# Mutating a nanobody against a putative sigma-54 modulation protein

The starting design is a 122-residue nanobody lying across the β-strands of a putative sigma-54 modulation protein from Chryseolinea, whose sequence here may represent a single domain. Structures and binding outcomes alike come from computation, not measurement.

Target: MKVTIQTPGFTGRPDLLKFTEEHIQKLHHLSDRLMEGQVVLSLEKSDENKNKVCEARIVVPGYDLFASKTAASFEEAVVNTCEALRKQIAAWKETTGASFPR

Starting nanobody: QVQLQESGGGLVQAGGSLRLSCAVSGSTSGIRYLDWYRQAPGKQRELVASLHSFGFANYADSVKGRFTITRDNAKNTVYLQMNSLKPEDTAVYYCHALSLLDSGGDGPDIYWGQGTQVTVSS

The two are predicted to dock like this:
């Protein structure tokens, strides 16, 4: 699965970027129909303690899955985001062959 | 809540250029992605270009280097500049928005335009 990670406003540590890609790539084990993951890791300017945001979009045939979570660390935000996406992937698989709105 | 209206499609010779426009109206503050999709006859609709609200653009490999997605916030309009057009770019092009209703990212609202035809002749 193609994975793109953006870190606006800071330089992502190599271990954070690897951690993020590994967790997003694990979602691909749930379905080989997941085509692309677009991840944005960002900081909220107004909250010092819980200001790490992970935002992820998963592109599937004819559909989009999206989650965004904020936490005290990026690693926690990534884990929470992946948890939300796992639920959405399960729901999407039940609809099988979801397509563009008619 | 969000309305999308495409324009700028038409007939163009191979190697030519065309600019598509998508007017965005309604409740636009929650939009995270504004995208262009396309669908050729007998094929699945495919993501061509995506623009994140922070300004990041991503492109399908088949159009990278030839197509550019941009946004004019003052006009609430997103554009797809298509250069070096090929017959295989012939498709209906759709504007698409992915929006969050509120905080949390618990699932998006998805909006589609009606589409605009692009035909590239050899």

Numbering runs sequentially along each chain, and mutations always refer to the binder. In CDR1, R32 and D35 form salt bridges with target E55 and R57, while Y33 rests against target R57 and F66. In CDR2, S50 and H52 hydrogen-bond to target Q38 and E55, and F54 and F56 cover target P8 and V40. CDR3 gathers L98, L100 and P108 around target F66, while its H96 and framework Y37 hydrogen-bond to target D64. Each trial is compared with its parent, the best design up to that point.

## Trial 1

S50→L/F56→L/I110→M is predicted to bind more weakly, so the parent stays. In CDR2, L50 touches target Q38 but cannot hydrogen-bond to it, while L56 preserves the phenylalanine's contacts. M110 in CDR3 adds packing with target Y63 and D64. The lost bond may matter, although binder N58 gains one to the same glutamine.

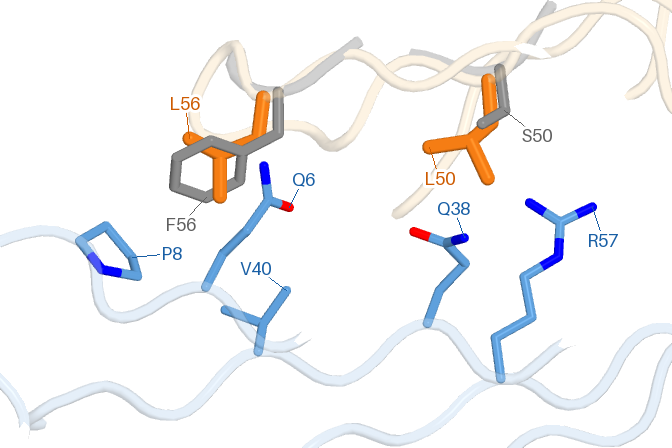
F56→L and S50→L near target Q6, P8, Q38, V40 and R57, with old side chains gray, new ones orange and target residues blue. Here and below, any dashes link polar atoms that lie close in one sampled model; only those that persist from model to model count as bonds in the text.

## Trial 2

Y33→E/N58→D/G104→W underperforms severely in silico and is dropped. The variant cannot be placed reliably on the target. N58 in CDR2 and G104 in CDR3 made little contact, so suspicion falls on Y33, whose ring against target R57 and F66 gives way to an acid near target E55.

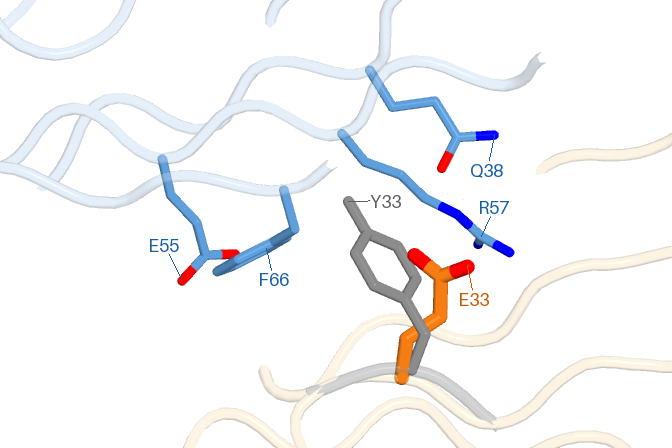
Y33→E, laid onto the parent's pose, near target Q38, E55, R57 and F66.

## Trial 3

F54→Y is predicted to be neutral and is not retained. Either ring covers target P8 and V40, and the added hydroxyl finds no partner. Binder Y33 loses contact with target F66, at no evident cost.

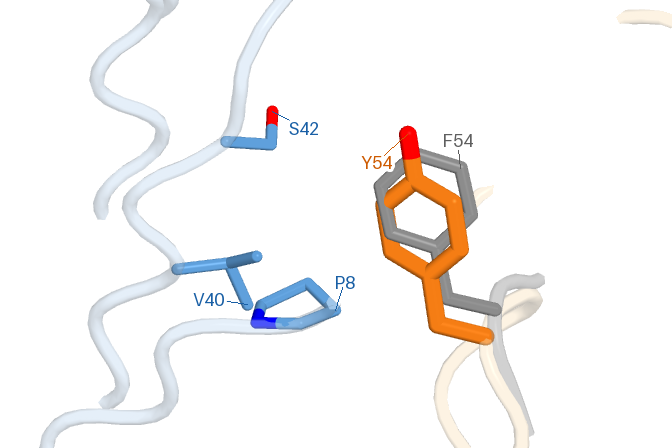
F54→Y beside target P8, V40 and S42.

## Trial 4

With Y33→D/N58→L/G104→Q, the modelled interaction gets much weaker, and the parent is kept. Again no dependable pose emerges. Trials 2 and 4 differ in chemistry at binder positions 58 and 104 but both put an acid at 33, which suggests, without proving, that a carboxylate is a poor substitute for the ring.

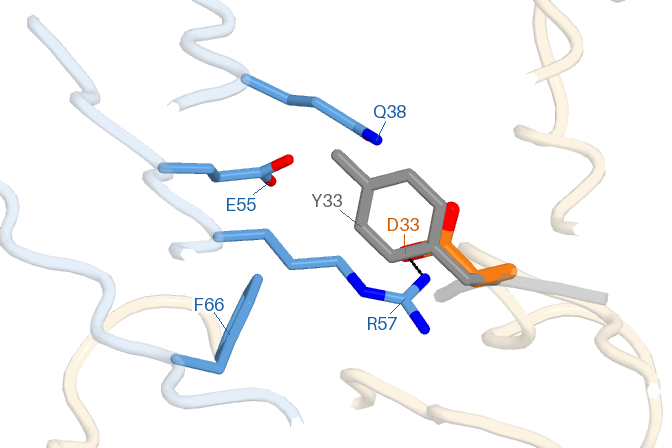
Y33→D near target Q38, E55, R57 and F66.

## Trial 5

S50→R leaves predicted binding about the same, so serine stays. The arginine keeps the hydrogen bond to target Q38 and reaches target D64 for a salt bridge, while framework R45 gains bonds to target G62. However, the new positive charge lies against target R57, and repulsion may cancel these gains.

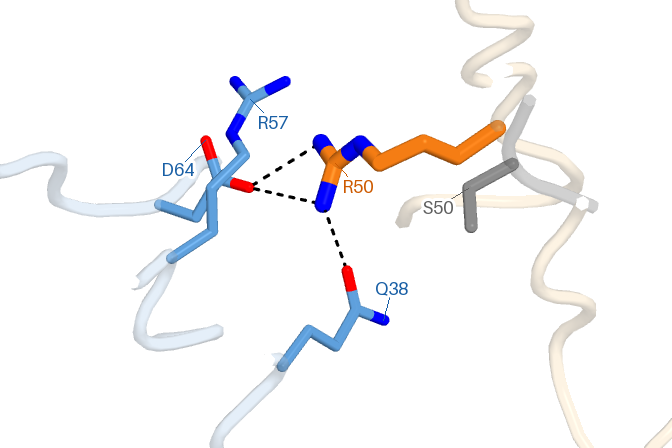
S50→R among target Q38, R57 and D64.

## Trial 6

P108→Y is predicted to bind far more tightly and becomes the parent. Where this CDR3 proline met only target F66, tyrosine lies along target D64, L65 and F66. It also hydrogen-bonds to the backbone of target D64 and F66 and to Q88 in a target helix. A broad ring with a polar tip seems well matched to this mixture of nonpolar surface and accessible backbone.

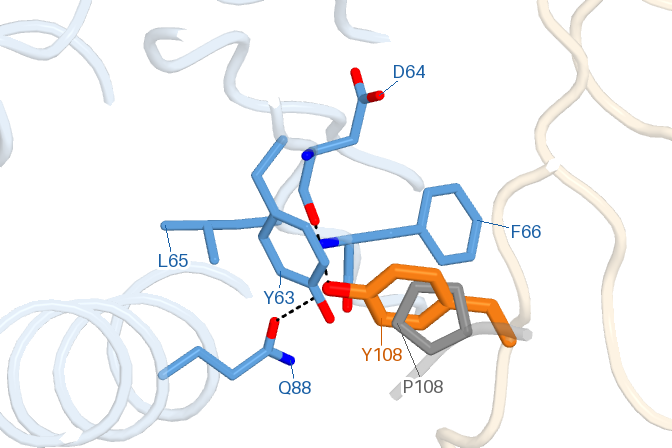
P108→Y with target Y63, D64, L65, F66 and Q88.

## Trial 7

S50→W/N58→R/Y59→N/L98→V is predicted to be strongly deleterious and is discarded. In CDR2, W50 gives up the serine's hydrogen bonds to target Q38 and R57, R58 touches target T4, and N59 loses a main-chain bond to target K2. The shorter V98 no longer reaches target D64. Binder Y37 and H96 also lose hydrogen bonds, so the cost probably reflects several disturbances.

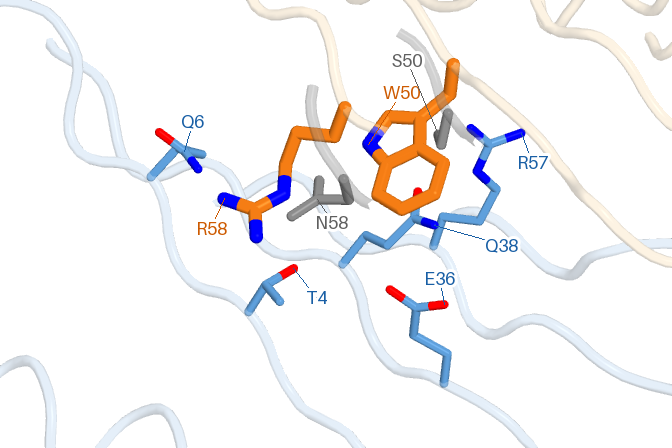
S50→W and N58→R near target T4, Q6, E36, Q38 and R57.

## Trial 8

F56→L/N58→T/Y108→L outperforms the parent in silico, and all three mutations are carried forward. L56 adds target V40 to its contacts with target Q6 and P8. T58 engages two strands that asparagine only grazed, its small polar side chain meeting target T4 and hydrogen-bonding to target Q38. L108 retains only target F66, so the CDR2 gains may outweigh a loss in CDR3, though the effects are not separated.

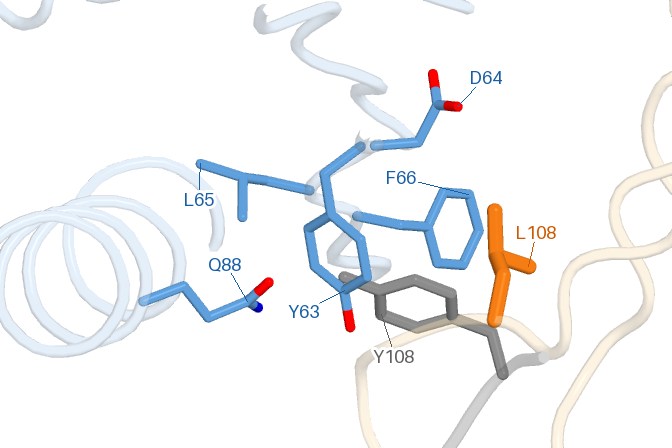
Y108→L with target Y63, D64, L65, F66 and Q88.

## Trial 9

The modelled interaction gets weaker with D35→S/A57→G/G107→E, and the parent stands. S35 reduces the salt bridge with target R57 to a hydrogen bond. G57 in CDR2 loses a marginal contact, and E107 in CDR3 loses the glycine's backbone pairing with target F66. Both the missing charge and the altered loop are plausible causes.

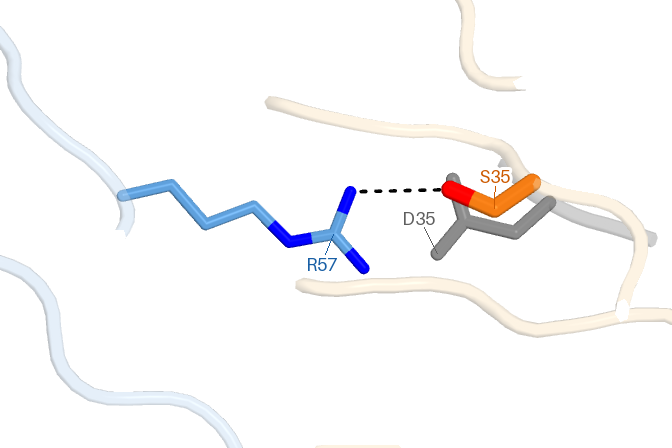
D35→S opposite target R57.

## Trial 10

S50→K/H52→R/Y59→L is predicted to bind far more weakly and is set aside. No trustworthy complex is obtained. These CDR2 mutations bring two long cations near target R57 and remove the histidine that contacts target V40 and E55. Since arginine at binder position 50 was tolerated earlier, positive charge there is unlikely to be the whole explanation.

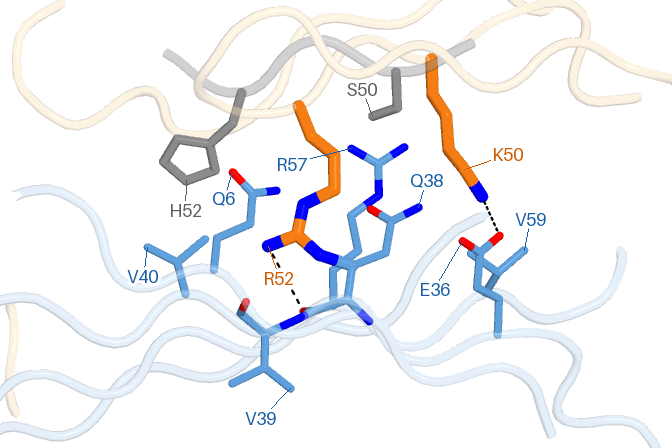
S50→K and H52→R near target Q38, V40, R57 and V59.

## Trial 11

Y33→W/H52→E/L98→A/L108→G falls far below the parent in silico and is not adopted. Its placement is uncertain, leaving only the parent's contacts as a guide. E52 puts an acid where histidine bonded to target E55, W33 adds bulk beside target R57, and A98 and G108 strip nonpolar surface from CDR3. Any of these could contribute.

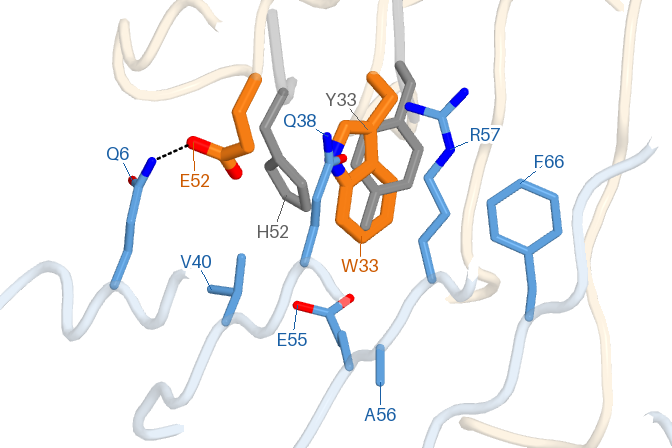
Y33→W and H52→E near target V40, E55, R57 and F66.

## Trial 12

I110→N is predicted to be deleterious, so isoleucine remains. The asparagine loses the packing against target Y63 and only brushes target D64, while binder Y37 loses its bond to target R57. In this parent, the polar group apparently finds nothing to compensate for the hydrophobic contact it replaces.

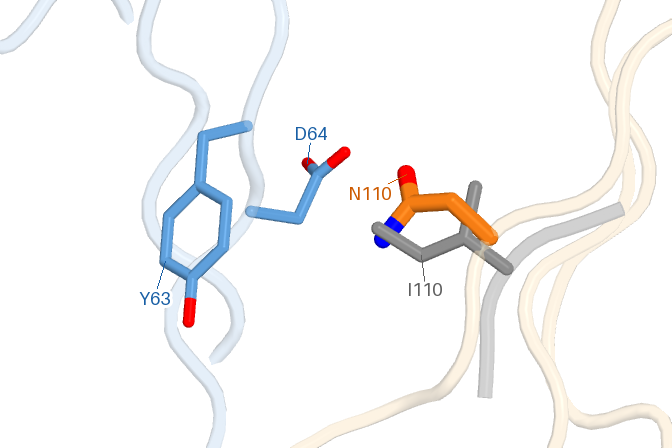
I110→N beside target Y63 and D64.

## Trial 13

For R32→Y/D35→F/L56→V/L100→I, predicted binding is much weaker, and the parent is unchanged. The variant has no well-defined binding pose. It removes both CDR1 charges that paired with target E55 and R57, which seems a likelier cause than the conservative changes facing target P8 and F66.

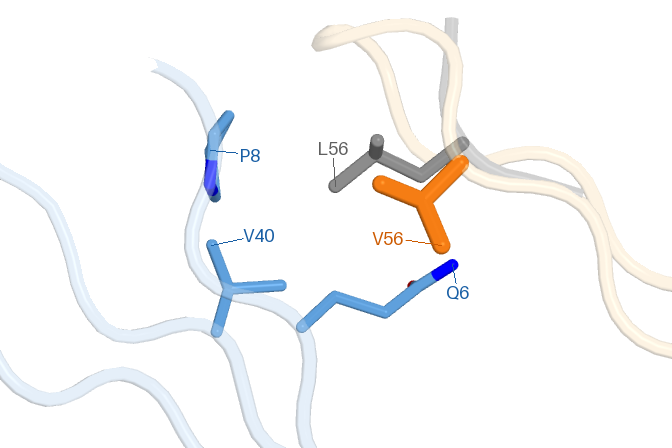
L56→V, laid onto the parent's pose, near target Q6, P8 and V40.

## Trial 14

L98→Y underperforms by a wide margin in silico and is discarded. This single CDR3 mutation is enough to make the pose unreliable. The leucine sits against target R57 and D64 at the center of the interface, where there is probably too little room for a rigid aromatic ring.

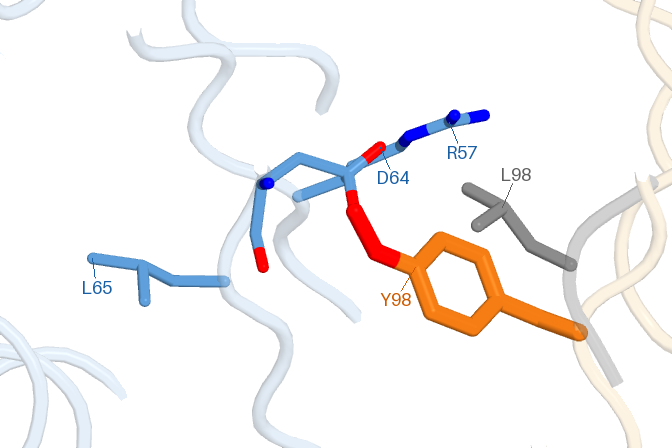
L98→Y near target R57, D64 and L65.

## Trial 15

L56→P is predicted to bind more weakly and is not kept. Proline touches target Q6 and bonds to it through the main chain, but abandons target P8 and V40. Binder R32, Y33 and H52 each lose a contact with target E55, suggesting that the constrained CDR2 backbone shifts the neighboring interface.

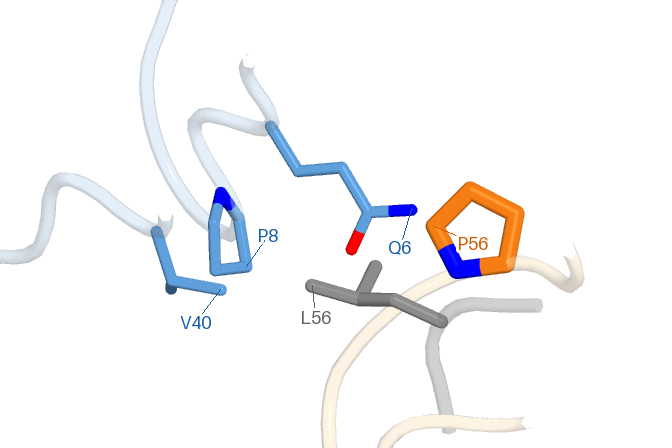
L56→P beside target Q6, P8 and V40.

## Trial 16

D35→T weakens the modelled interaction, so aspartate stays. Threonine hydrogen-bonds to target R57 but cannot balance its charge. Contacts elsewhere are both gained and lost, yet this lone mutation gives the clearest indication that the salt bridge is worth more than a neutral bond.

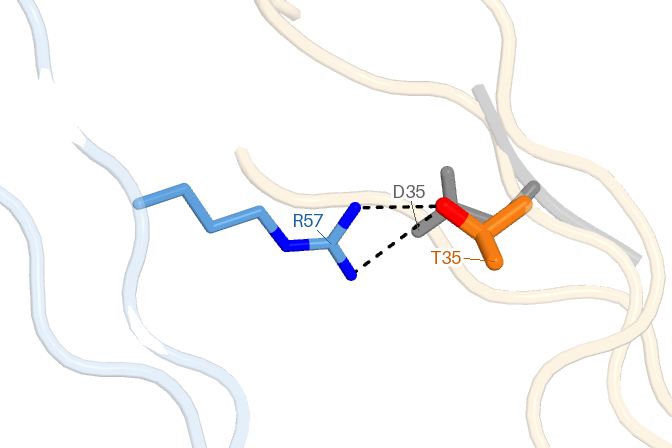
D35→T opposite target R57.

## Trial 17

Y33→F/D35→N/L108→I/I110→V is predicted to be deleterious and is dropped. F33 still lies against target R57 and F66 but lacks the hydroxyl that bonded to target E55. I108 adds contact with target D64, while V110 withdraws from target Y63. N35 forms only a neutral bond to target R57, which may account for much of the decline.

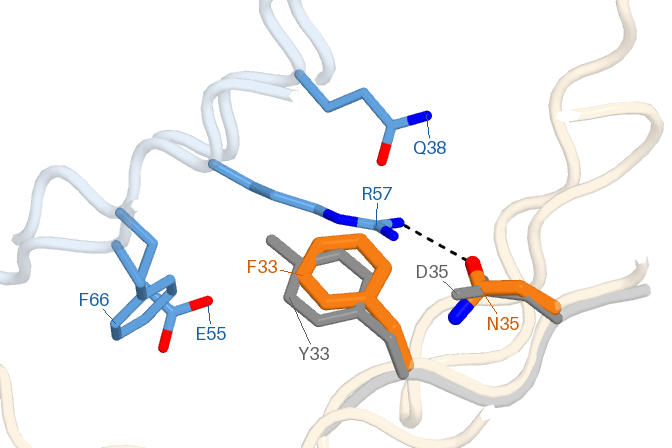
Y33→F and D35→N near target Q38, E55, R57 and F66.

## Trial 18

D35→N/H96→R/L98→S underperforms in silico, leaving the parent in place. In CDR3, R96 forms a salt bridge with target D64, and S98 exchanges packing for a hydrogen bond to it. But R96 also approaches target R57 just as N35 removes that arginine's counter-charge, probably leaving the region too positive.

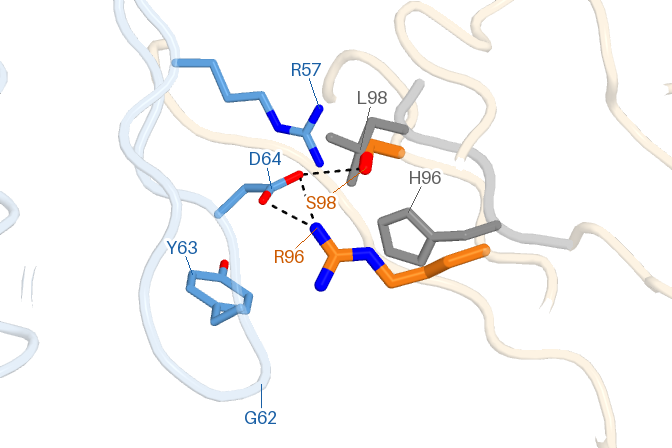
H96→R and L98→S near target R57, G62, Y63 and D64.

## Trial 19

With S50→G/L56→R/L108→Y/I110→N, the modelled interaction gets stronger, and all four mutations are adopted. G50 gives up the serine's hydrogen bonds, and R56 trades packing for a main-chain bond to target Q6. Y108 spreads over target Y63, L65, F66 and Q88, hydrogen-bonding to the last and to the backbone of target F66. N110 now nestles against target Y63 and D64 and bonds to the latter's backbone.

The contrast with trial 12 suggests that asparagine depends on its surroundings, perhaps on the nearby tyrosine. The CDR3 contacts offer the readiest explanation for the gain, but no mutation is isolated.

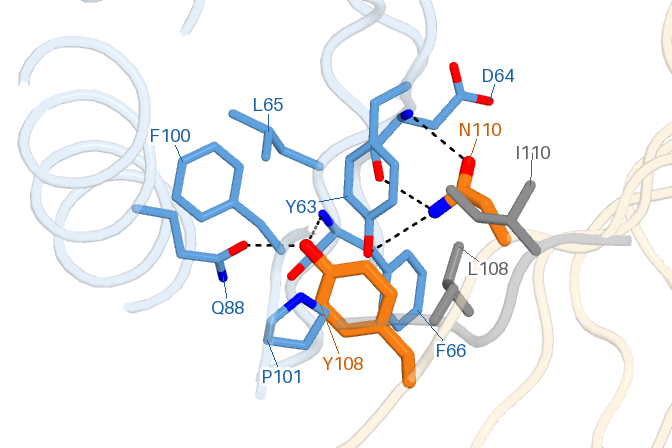
L108→Y and I110→N with target Y63, D64, L65, F66 and Q88.

## The best design

The trial 19 variant is the best overall. It carries S50→G/F56→R/N58→T/P108→Y/I110→N relative to the start and is predicted to bind far more tightly, with a confidently modelled interface.

Final nanobody: QVQLQESGGGLVQAGGSLRLSCAVSGSTSGIRYLDWYRQAPGKQRELVAGLHSFGRATYADSVKGRFTITRDNAKNTVYLQMNSLKPEDTAVYYCHALSLLDSGGDGYDNYWGQGTQVTVSS

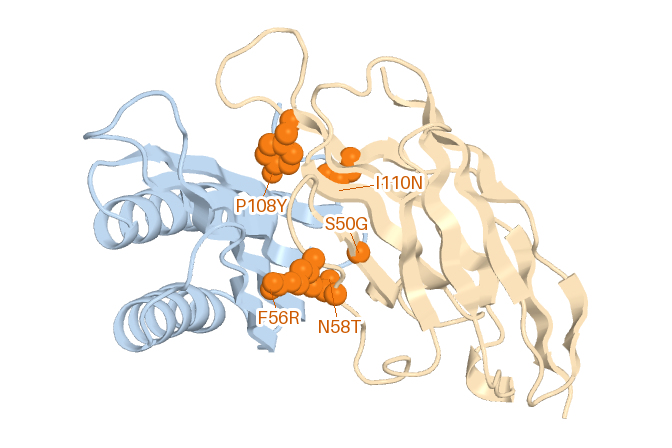
The whole final complex, with the target pale blue, the binder pale orange and side chains that differ from the start as orange spheres.

## What the target wants from a binder

The predictions favor an acid at binder position 35 to pair with target R57, since every variant lacking it underperforms. Around this pair, the best design retains R32 and H52 for target E55, the Y33 ring for target R57 and F66, and leucines at 98 and 100 for target F66.

The clearest predicted gain comes from tyrosine at binder position 108, which combines packing and hydrogen bonding along target residues 63–66 and Q88, although leucine there also features in an improved design. Binder position 110 appears to need close contact with target Y63, whether from isoleucine or a suitably supported asparagine.

CDR2 allows more variety. Position 54 accepts phenylalanine or tyrosine against target P8, and T58 supplies a hydrogen bond to target Q38. Position 50 can be small or, in the starting context, arginine, while improved designs carry leucine or arginine at 56.

The predictions argue against a bulky ring at binder position 98, proline at 56 and any neutral replacement tried at 35. Less certainly, because these changes come only in combination, they disfavor acids at binder positions 33 and 52 and extra positive charge beside target R57 when its acidic partner is missing.